Antibody Fv designs against a BolA family transcriptional regulator

Target, a BolA family transcriptional regulator from Alphaproteobacteria (possibly a single domain): MPVSYDQISELLTKNMPDAKWELIDMVGDNNHWSLTITSEHFKGKPRVMQHKMVNEALKTILGGDLHALKITTKTEG

Starting Fv, with each chain numbered sequentially (H: marks heavy-chain residues, L: light-chain residues, and target residues have no prefix): VH: EVQLQESGPSLVKPSQTLSLTCSVTGDSVTDNYWSWIRKFPGNKLEYMGYISDEGNAHYHPSLKSRISITRDTSKNQYYLQLNSVTTEDTATYYCARIQFRYWGQGTSVTVSS VL: DIVLTQSPATLSVTPGDSVSLSCRASQSVSDLLHWYQQKSHESPRLLIKYIKHRASGIPSRFSGSGSGTDFTLSINSVETEDFGMYFCQQAKGANPTFGGGTKLEIK

Backbone model:
């Protein structure tokens, strides 16, 4: 199901207020998004746990409306 | 930071092939979608096509018969070839990462006898 | 292709004025509408993404609004560095298109 920029960005702002991110609609269909996200809370965690934190922040739309999300996590910059 | 820079000839004769290079730093050509856009005299911007993170190209239908976009992952570069140019292909050519946050400086190409 | 019509073609203003630039799409582009600034001899610069979200480093005097087919870029209290061309761009589907631009010039 298509998901708007606001649906994703509002969840990130609410659930990960420390994070900085770049969110791109890859093909112009509101259905294939790429997220690059940086958070202090990723430091010291393996990438699997970093991705789980993002998945938890977006859980209300993941697996249902938001089907294709490429996640890239960063601890700095 | 992501940086893009175009290079290639500034003058091309009609019926020849225009070949341009985009050199990318700060990101990998395998990690995103990489586009060519041109600006005609009179300030009209035209999207031309992209190459995907997997190396598959997509072209605007009006150009598909004469355009090719390719890449060299070892040099972190991608390329535009535009065949059978006419004076109507005179423009400033830009490379840009899709969503067009990052653009090259542009390279002016004149097609003239 | 989706046609974007920008108006006016030219705005002549004094620094300190507030302005609105219009972009109208020939069909709905959902939230996939972006705004760019281009100054002479420079590359386009992303100002506003997804109708209303300022790109990183863009001053708060720039704002975007609209929905469906009608979109507006607003500049509150124009500064001297704001003069130049402004383009809207839709990103719906495989073939992005740009508007014809609005020239913001000093008068």
């Amino acid at each position: 199901m298509p998901v708007s920029y606001d649906q994703i960005s509002e969840l990130l702002t609410k659930n990960m207020p420390d994070a900085k991110w770049e969110l791109i609609d890859m093909v112009g269909d509101n259905n294939h998004w790429s997220l690059t996200i940086t958070s202090e809370h990723f430091k010291g965690k393996p990438r699997v746990m970093q991705h789980k934190m993002v998945n938890e922040a977006l859980k209300t739309i993941l697996g249902g409306d938001l089907h294709a999300l490429k996640i890239t996590t960063k601890t700095e910059g | 930071e992501v940086q893009l820079q175009e290079s290639g000839p500034s003058l091309v004769k009609p019926s020849q092939t225009l070949s341009l290079t985009c050199s990318v730093t700060g990101d990998s050509v395998t990690d995103n979608y990489w586009s060519w856009i041109r600006k005609f005299p009179g300030n009209k911007l035209e999207y031309m096509g992209y190459i995907s993170d997997e190396g598959n190209a997509h072209y605007h239908p009006s150009l598909k018969s004469r355009i090719s976009i390719t890449r060299d992952t070892s040099k972190n570069q991608y390329y535009l070839q535009l065949n059978s140019v006419t004076t109507e292909d005179t423009a400033t050519y830009y490379c840009a990462r899709i969503q067009f946050r990052y653009w090259g400086q542009g390279t002016s190409v004149t097609v003239s006898s | 292709d989706i046609v974007l019509t920008q108006s006016p073609a030219t705005l002549s203003v004094t620094p300190g004025d507030s302005v609105s630039l219009s972009c109208r799409a020939s069909q709905s582009v959902s939230d996939l509408l972006h705004w760019y600034q281009q100054k002479s001899h420079e590359s386009p610069r992303l100002l506003i993404k997804y109708i209303k979200h300022r790109a990183s480093g863009i001053p708060s005097r720039f704002s975007g609004s609209g929905s469906g087919t009608d979109f507006t870029l607003s500049i509150n209290s124009v500064e001297t560095e704001d003069f130049g061309m402004y383009f809207c761009q839709q990103a719906k589907g495989a073939n992005p298109t740009f508007g014809g631009g609005t020239k913001l010039e000093i008068k």

All structures here are predicted, and every statement about binding is inferred from them rather than measured.

The first design changes H: asparagine 32 to methionine in CDR-H1, where the asparagine only grazes Met26. This variant's affinity probably rises above that of the starting design. H:Met32 lies against Ile24 and Met26, and H:Ile98 now reaches both as well. A flexible nonpolar side chain likely suits this hydrophobic patch better than a short amide. The change is kept, and this design becomes the current lead.

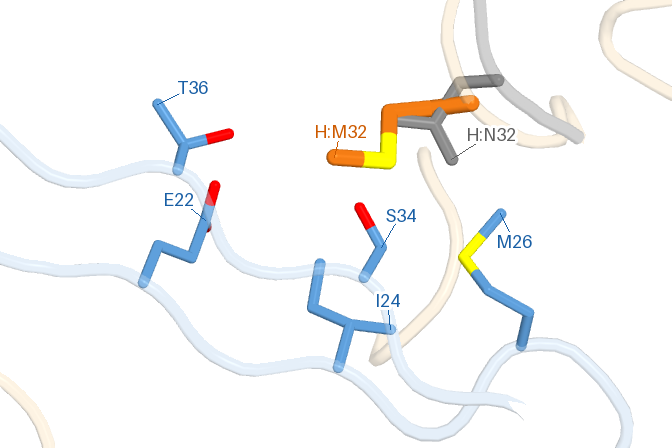
H: asparagine 32 to methionine near target Ile24 and Met26, with the old side chain in gray, the new one in orange and target residues in blue. The close-ups each come from a single predicted structure, whose polar contacts are dashed; the text counts only contacts that most of the models share.

Next is L: leucine 32 to tyrosine in CDR-L1. The leucine rests against Asp25, Gly28 and Asn30, where a target strand runs into a loop. Against the current lead, predicted binding is judged far worse. The tyrosine keeps those neighbors and hydrogen bonds to Asp25 and Asn30, but L:Ser30 loses its bond to Asn30, and H:Met32 and H:Ile98 come away from Met26. The larger ring may displace the loop, costing more than its new bonds return.

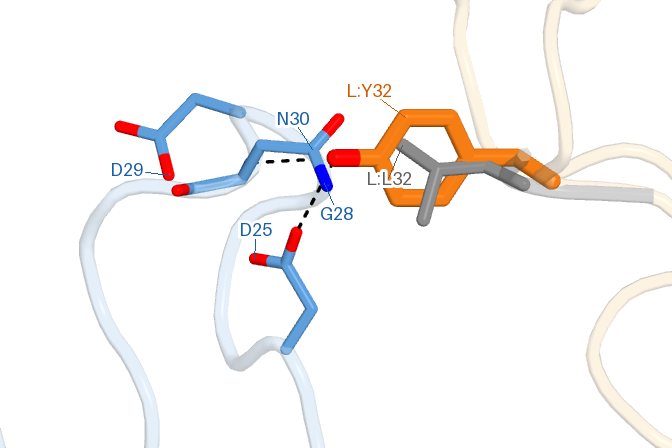
L: leucine 32 to tyrosine, with target Asp25, Gly28, Asp29 and Asn30.

In CDR-H1, H: tyrosine 33 to phenylalanine removes the hydroxyl from a ring that leans on Met26. With phenylalanine in place, predicted binding stays about level. The ring still meets Met26, although L:Leu32 loses touch with Asn30. The hydroxyl appears to add little here. The current lead keeps its tyrosine.

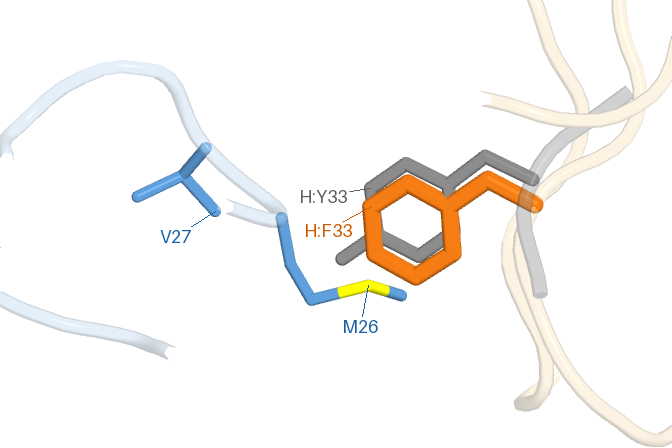
H: tyrosine 33 to phenylalanine, with target Met26 and Val27.

The following design changes L: tyrosine 50 to arginine in CDR-L2. The tyrosine sits against Tyr5 and Trp33 and hydrogen bonds to the Asp25 backbone. Once arginine is introduced, the modelled interaction weakens sharply. No reliable bound arrangement emerges, so the new contacts are unknown. A flexible, charged side chain is plausibly a poor substitute for a ring that both fits an aromatic patch and positions a hydroxyl.

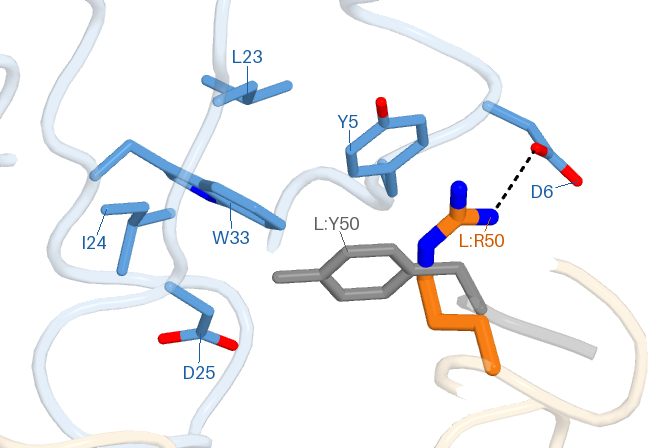
L: tyrosine 50 to arginine, with target Tyr5, Asp25 and Trp33.

In CDR-H3, H: isoleucine 98 to methionine replaces a side chain in contact with Ile24 and Met26. With methionine, the predicted affinity for the target falls. The new residue only brushes Ile24 and no longer reaches Met26. Both side chains are hydrophobic, so the compact, branched shape of isoleucine is probably what fits this spot.

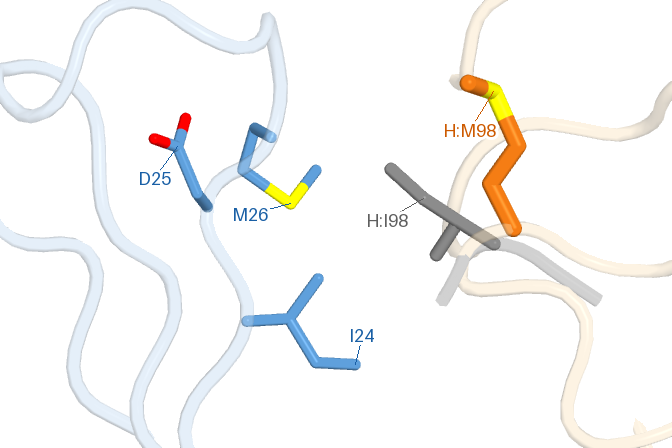
H: isoleucine 98 to methionine, with target Ile24, Asp25 and Met26.

Back in CDR-L1, the change is L: aspartate 31 to tyrosine. The aspartate touches Ser4 and hydrogen bonds to Asn30 and the backbone of Tyr5, at the start of a target helix. This change greatly decreases the binder's predicted affinity. The complex has no dependable geometry to inspect, but one possibility is that the ring is too large for the space between helix and loop.

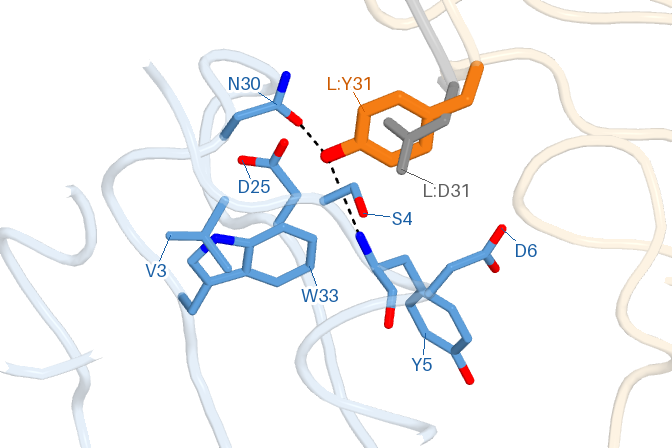
L: aspartate 31 to tyrosine, with target Ser4, Tyr5, Asp6 and Asn30.

H: tyrosine 102 to phenylalanine alters a CDR-H3 residue that makes only glancing contact with Glu22. The variant's affinity probably stays level with the current lead. The phenylalanine has no persistent contact with the target, which suggests that the hydroxyl and its approach to Glu22 are dispensable. The change is not carried forward.

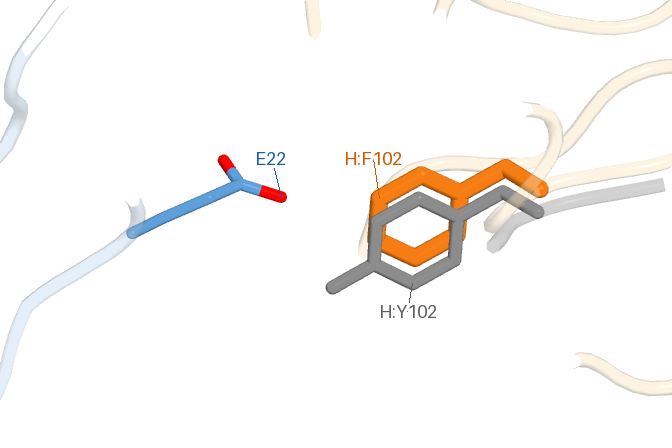
H: tyrosine 102 to phenylalanine, with target Glu22.

L: leucine 32 to glutamate puts a charge where the leucine meets Asp25, Gly28 and Asn30. Compared with the current lead, computed binding is worse. The glutamate retains contact only with Asp25, which brings negative charges close together. Repulsion and the lost fit against the loop are the likely costs, even though L:Tyr50 gains contact with Asp25.

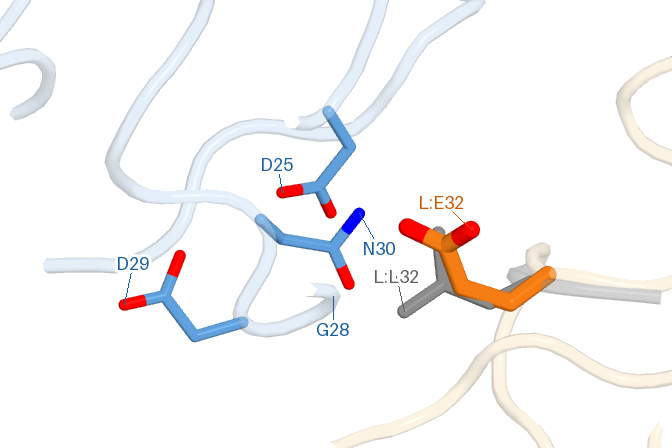
L: leucine 32 to glutamate, with target Asp25, Gly28 and Asn30.

Another design changes H: tyrosine 102 to leucine, again replacing the ring that skims Glu22. With leucine in place, predicted binding falls steeply. Leucine makes no lasting target contact. H:Gln99 gains a bond to the Asp25 backbone, but H:Met32 and H:Ile98 lose Met26, and L:Leu32 loses Asn30. Since phenylalanine is tolerated, an aromatic ring here may support the binder's own loop structure and so act on the interface indirectly.

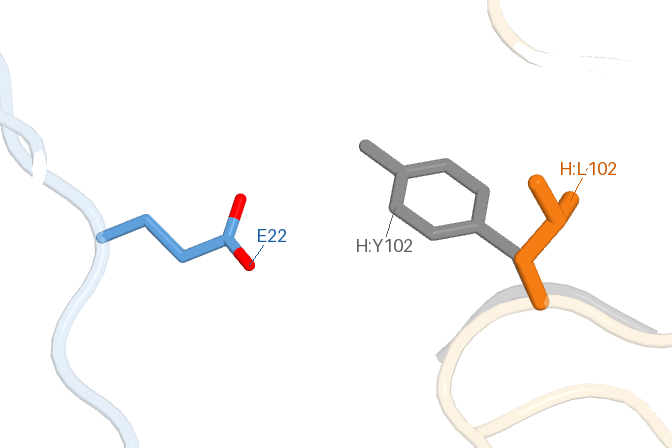
H: tyrosine 102 to leucine, with target Glu22.

In CDR-L2, L: histidine 53 to arginine replaces a residue that lies against Tyr5 and hydrogen bonds to Asp6 on the helix. Once arginine is introduced, the predicted interaction weakens greatly. Yet the arginine keeps the Tyr5 contact and forms a salt bridge with Asp6, while L:Tyr50 gains contact with Asp25. These contacts do not explain the loss.

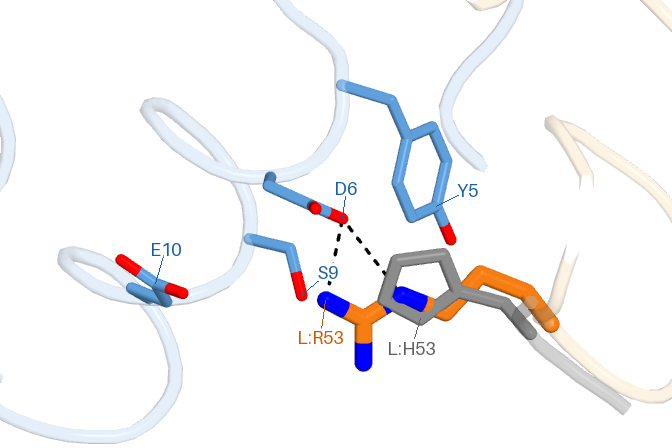
L: histidine 53 to arginine, with target Tyr5, Asp6, Ser9 and Glu10.

L: lysine 92 to threonine changes a CDR-L3 residue that just reaches Gly28. With threonine, the computed affinity falls. Contact with Gly28 remains marginal, while on the other chain H:Ile98 loses Ile24. The local contacts offer no clear cause, though the lysine's charge may complement the acidic target loop from a distance.

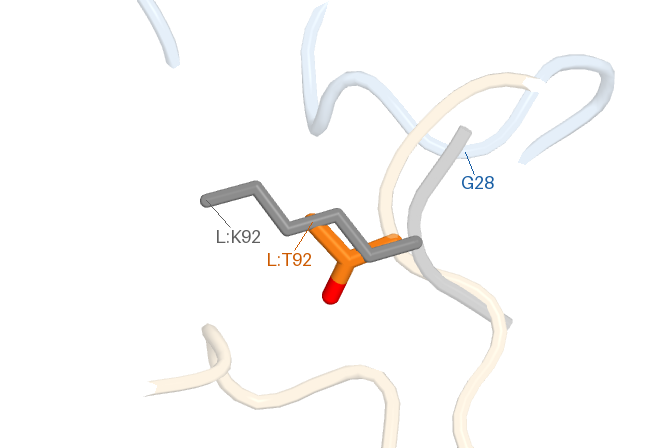
L: lysine 92 to threonine, with target Gly28.

Next comes H: arginine 101 to tryptophan in CDR-H3. The arginine forms a salt bridge with Glu22 in the starting design but is only loosely in touch with it in the current lead. The change decreases predicted affinity. Tryptophan settles against Glu22 and Ile24, and H:Gln99 and L:Tyr50 gain bonds to the backbone of Asp25 and Leu23, respectively. However, H:Ile98 loses both Ile24 and Met26. The bulky ring may disrupt better packing than it supplies, and it also removes a positive charge near Glu22.

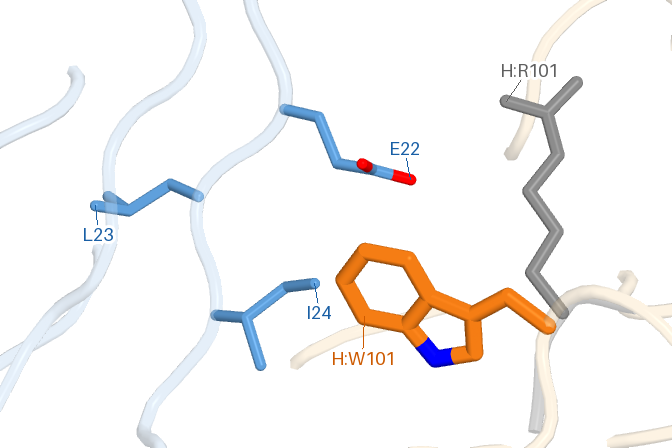
H: arginine 101 to tryptophan, with target Glu22, Leu23 and Ile24.

L: histidine 53 to asparagine revisits the side chain that touches Tyr5 and bonds to Asp6. This variant's affinity probably remains about that of the current lead. Asparagine reproduces both interactions, although L:Leu32 slips away from Asn30. Taken with the arginine result, this suggests that a compact polar group suits the site better than a long charged one. The histidine stays.

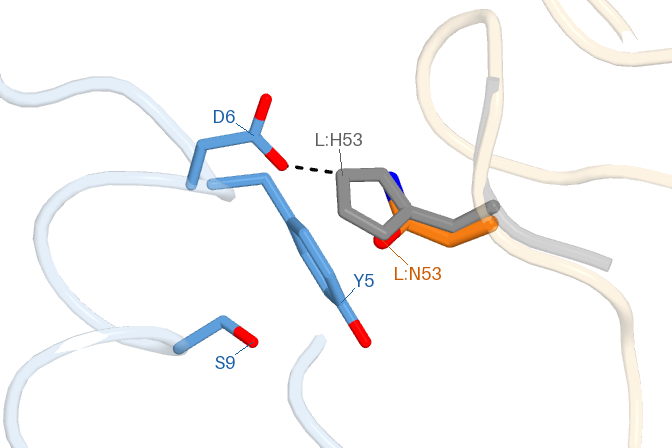
L: histidine 53 to asparagine, with target Tyr5, Asp6 and Ser9.

In CDR-H3, H: glutamine 99 to glycine removes a side chain that lies on Ile24, at a position that hydrogen bonds to the Leu23 backbone. Set against the current lead, predicted binding is judged better. Glycine makes only faint contact with Ile24, and the bond is gone, so added contacts do not account for the gain. It may relieve crowding or allow a more favorable loop conformation. This design, carrying H:Met32 and H:Gly99, becomes the current lead.

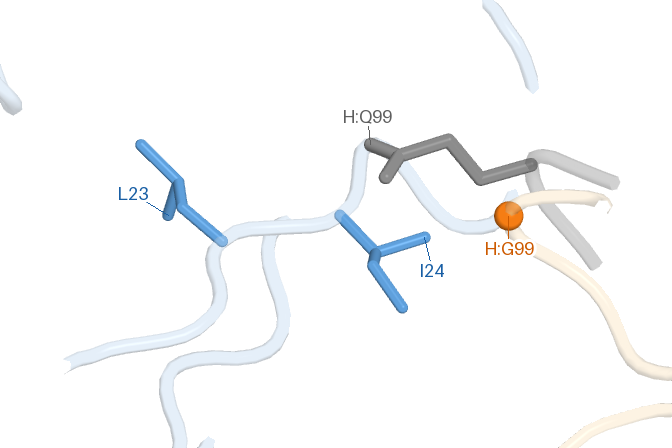
H: glutamine 99 to glycine, with target Leu23 and Ile24.

On that background, L: leucine 32 to asparagine replaces a side chain resting on Asp25 and Gly28. With asparagine in place, predicted binding falls. The amide hydrogen bonds to Asp25 but gives up the leucine's packing. The H:Asp31 backbone gains a bond to Lys70 and H:Tyr33 reaches Val27, while H:Ile98 loses Ile24 and Met26. As with tyrosine and glutamate, a polar group seems unable to replace leucine's nonpolar fit.

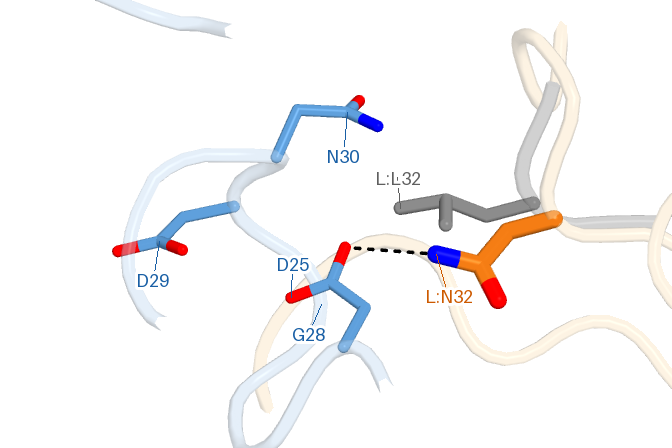
L: leucine 32 to asparagine, with target Asp25, Gly28 and Asn30.

L: tyrosine 50 to phenylalanine removes the hydroxyl from a residue that contacts Tyr5, Asp25 and Trp33 and bonds to the Asp25 backbone. Once phenylalanine is introduced, the modelled interaction weakens sharply. The ring keeps its neighbors, but the hydrogen bond disappears. H:Ile98 also loses Ile24, while H:Asp31 picks up Lys70 and H:Tyr33 picks up Val27. So large an effect from so small a change points to the hydroxyl as an anchor.

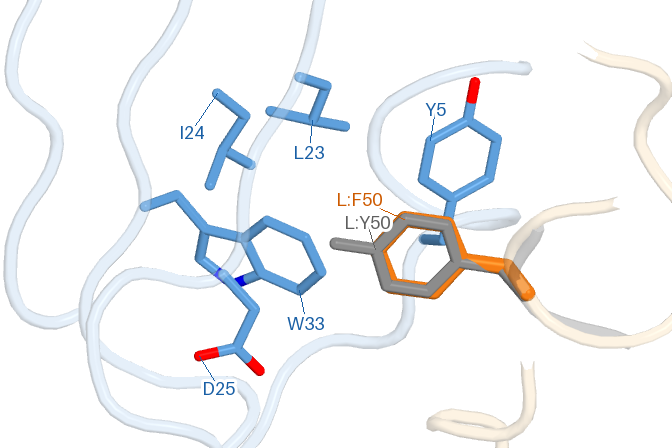
L: tyrosine 50 to phenylalanine, with target Tyr5, Asp25 and Trp33.

L: aspartate 31 to tyrosine is tried again, now with H:Gly99 present. Here too the aspartate bonds to Asn30 and the Tyr5 backbone. With tyrosine, predicted affinity falls far below the current lead. The ring finds no stable target contact, and H:Ile98 leaves Ile24 and Met26. L:Ser30 bonds to Asn30 through its backbone instead of its side chain, and the H:Asp31 backbone bonds to Lys70. The pattern is consistent with a bulky residue shifting the whole interface.

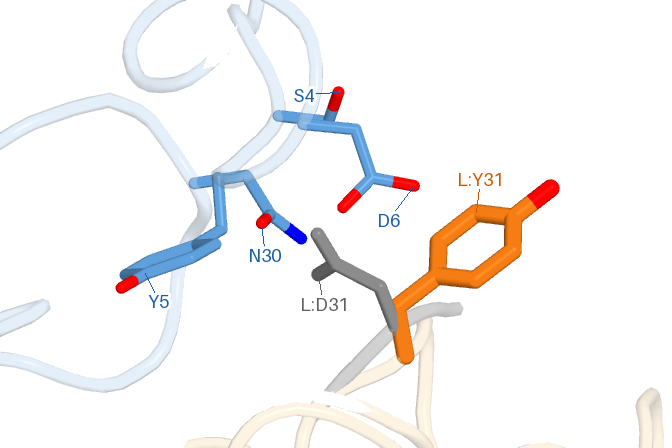
L: aspartate 31 to tyrosine in the H:Gly99 background, with target Ser4, Tyr5, Asp6 and Asn30.

L: aspartate 31 to serine places a smaller residue at the position that bonds to Asn30 and the Tyr5 backbone. The change leaves predicted affinity essentially unaltered. Serine holds no consistent target contact, and L:Ser30 again switches to a backbone bond with Asn30. The aspartate's bonds therefore look dispensable, and tyrosine's penalty more likely comes from its size. The current lead retains aspartate.

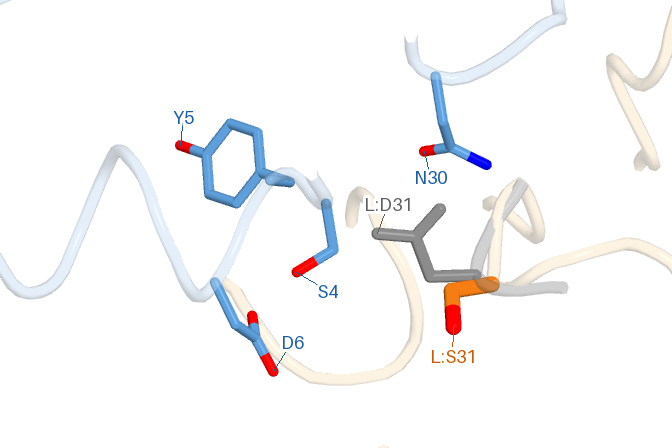
L: aspartate 31 to serine, with target Ser4, Tyr5, Asp6 and Asn30.

The best design overall combines H: asparagine 32 to methionine with H: glutamine 99 to glycine. It is predicted to bind far better than the starting design, with moderate confidence in the modelled interface.

Final sequence: VH: EVQLQESGPSLVKPSQTLSLTCSVTGDSVTDMYWSWIRKFPGNKLEYMGYISDEGNAHYHPSLKSRISITRDTSKNQYYLQLNSVTTEDTATYYCARIGFRYWGQGTSVTVSS VL: DIVLTQSPATLSVTPGDSVSLSCRASQSVSDLLHWYQQKSHESPRLLIKYIKHRASGIPSRFSGSGSGTDFTLSINSVETEDFGMYFCQQAKGANPTFGGGTKLEIK

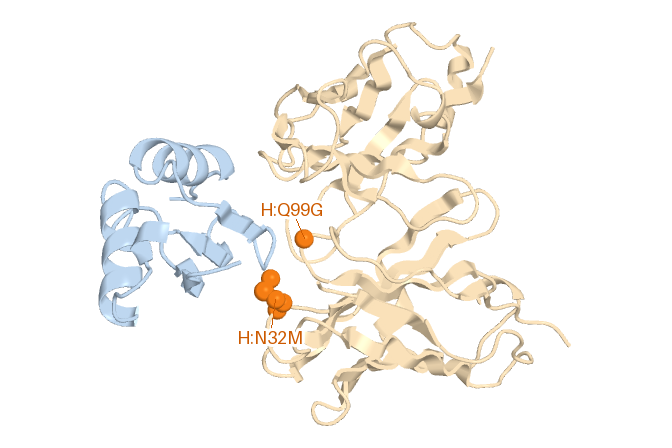
The whole final complex, with the target in pale blue, the binder in pale orange and the side chains that differ from the start as orange spheres.

On the heavy chain, the predictions favor hydrophobic cover for Ile24 and Met26: methionine at H:32, branched isoleucine at H:98, and either tyrosine or phenylalanine at H:33. They prefer glycine to glutamine at H:99, arginine to tryptophan at H:101, and an aromatic ring to leucine at H:102. H:Arg97 forms a salt bridge with Glu22, though its importance is untested.

On the light chain, they favor tyrosine at L:50, with its ring against Tyr5 and Trp33 and its hydroxyl bonded to the Asp25 backbone. They also favor leucine at L:32 against Asp25 and Gly28, a small residue such as aspartate or serine at L:31, histidine or asparagine at L:53, and lysine over threonine at L:92. The unvaried L:Ser30, L:Lys52 and L:Gly93 add polar links to Asn30, Asp6 and Gly28, respectively.

The predictions disfavor large rings at L:31 and L:32, a negative charge at L:32 beside Asp25, arginine at L:50 or L:53, and loss of the L:50 hydroxyl. New hydrogen bonds or salt bridges do not by themselves improve predicted binding here, and several designs that add them also lose packing on Ile24 or Met26.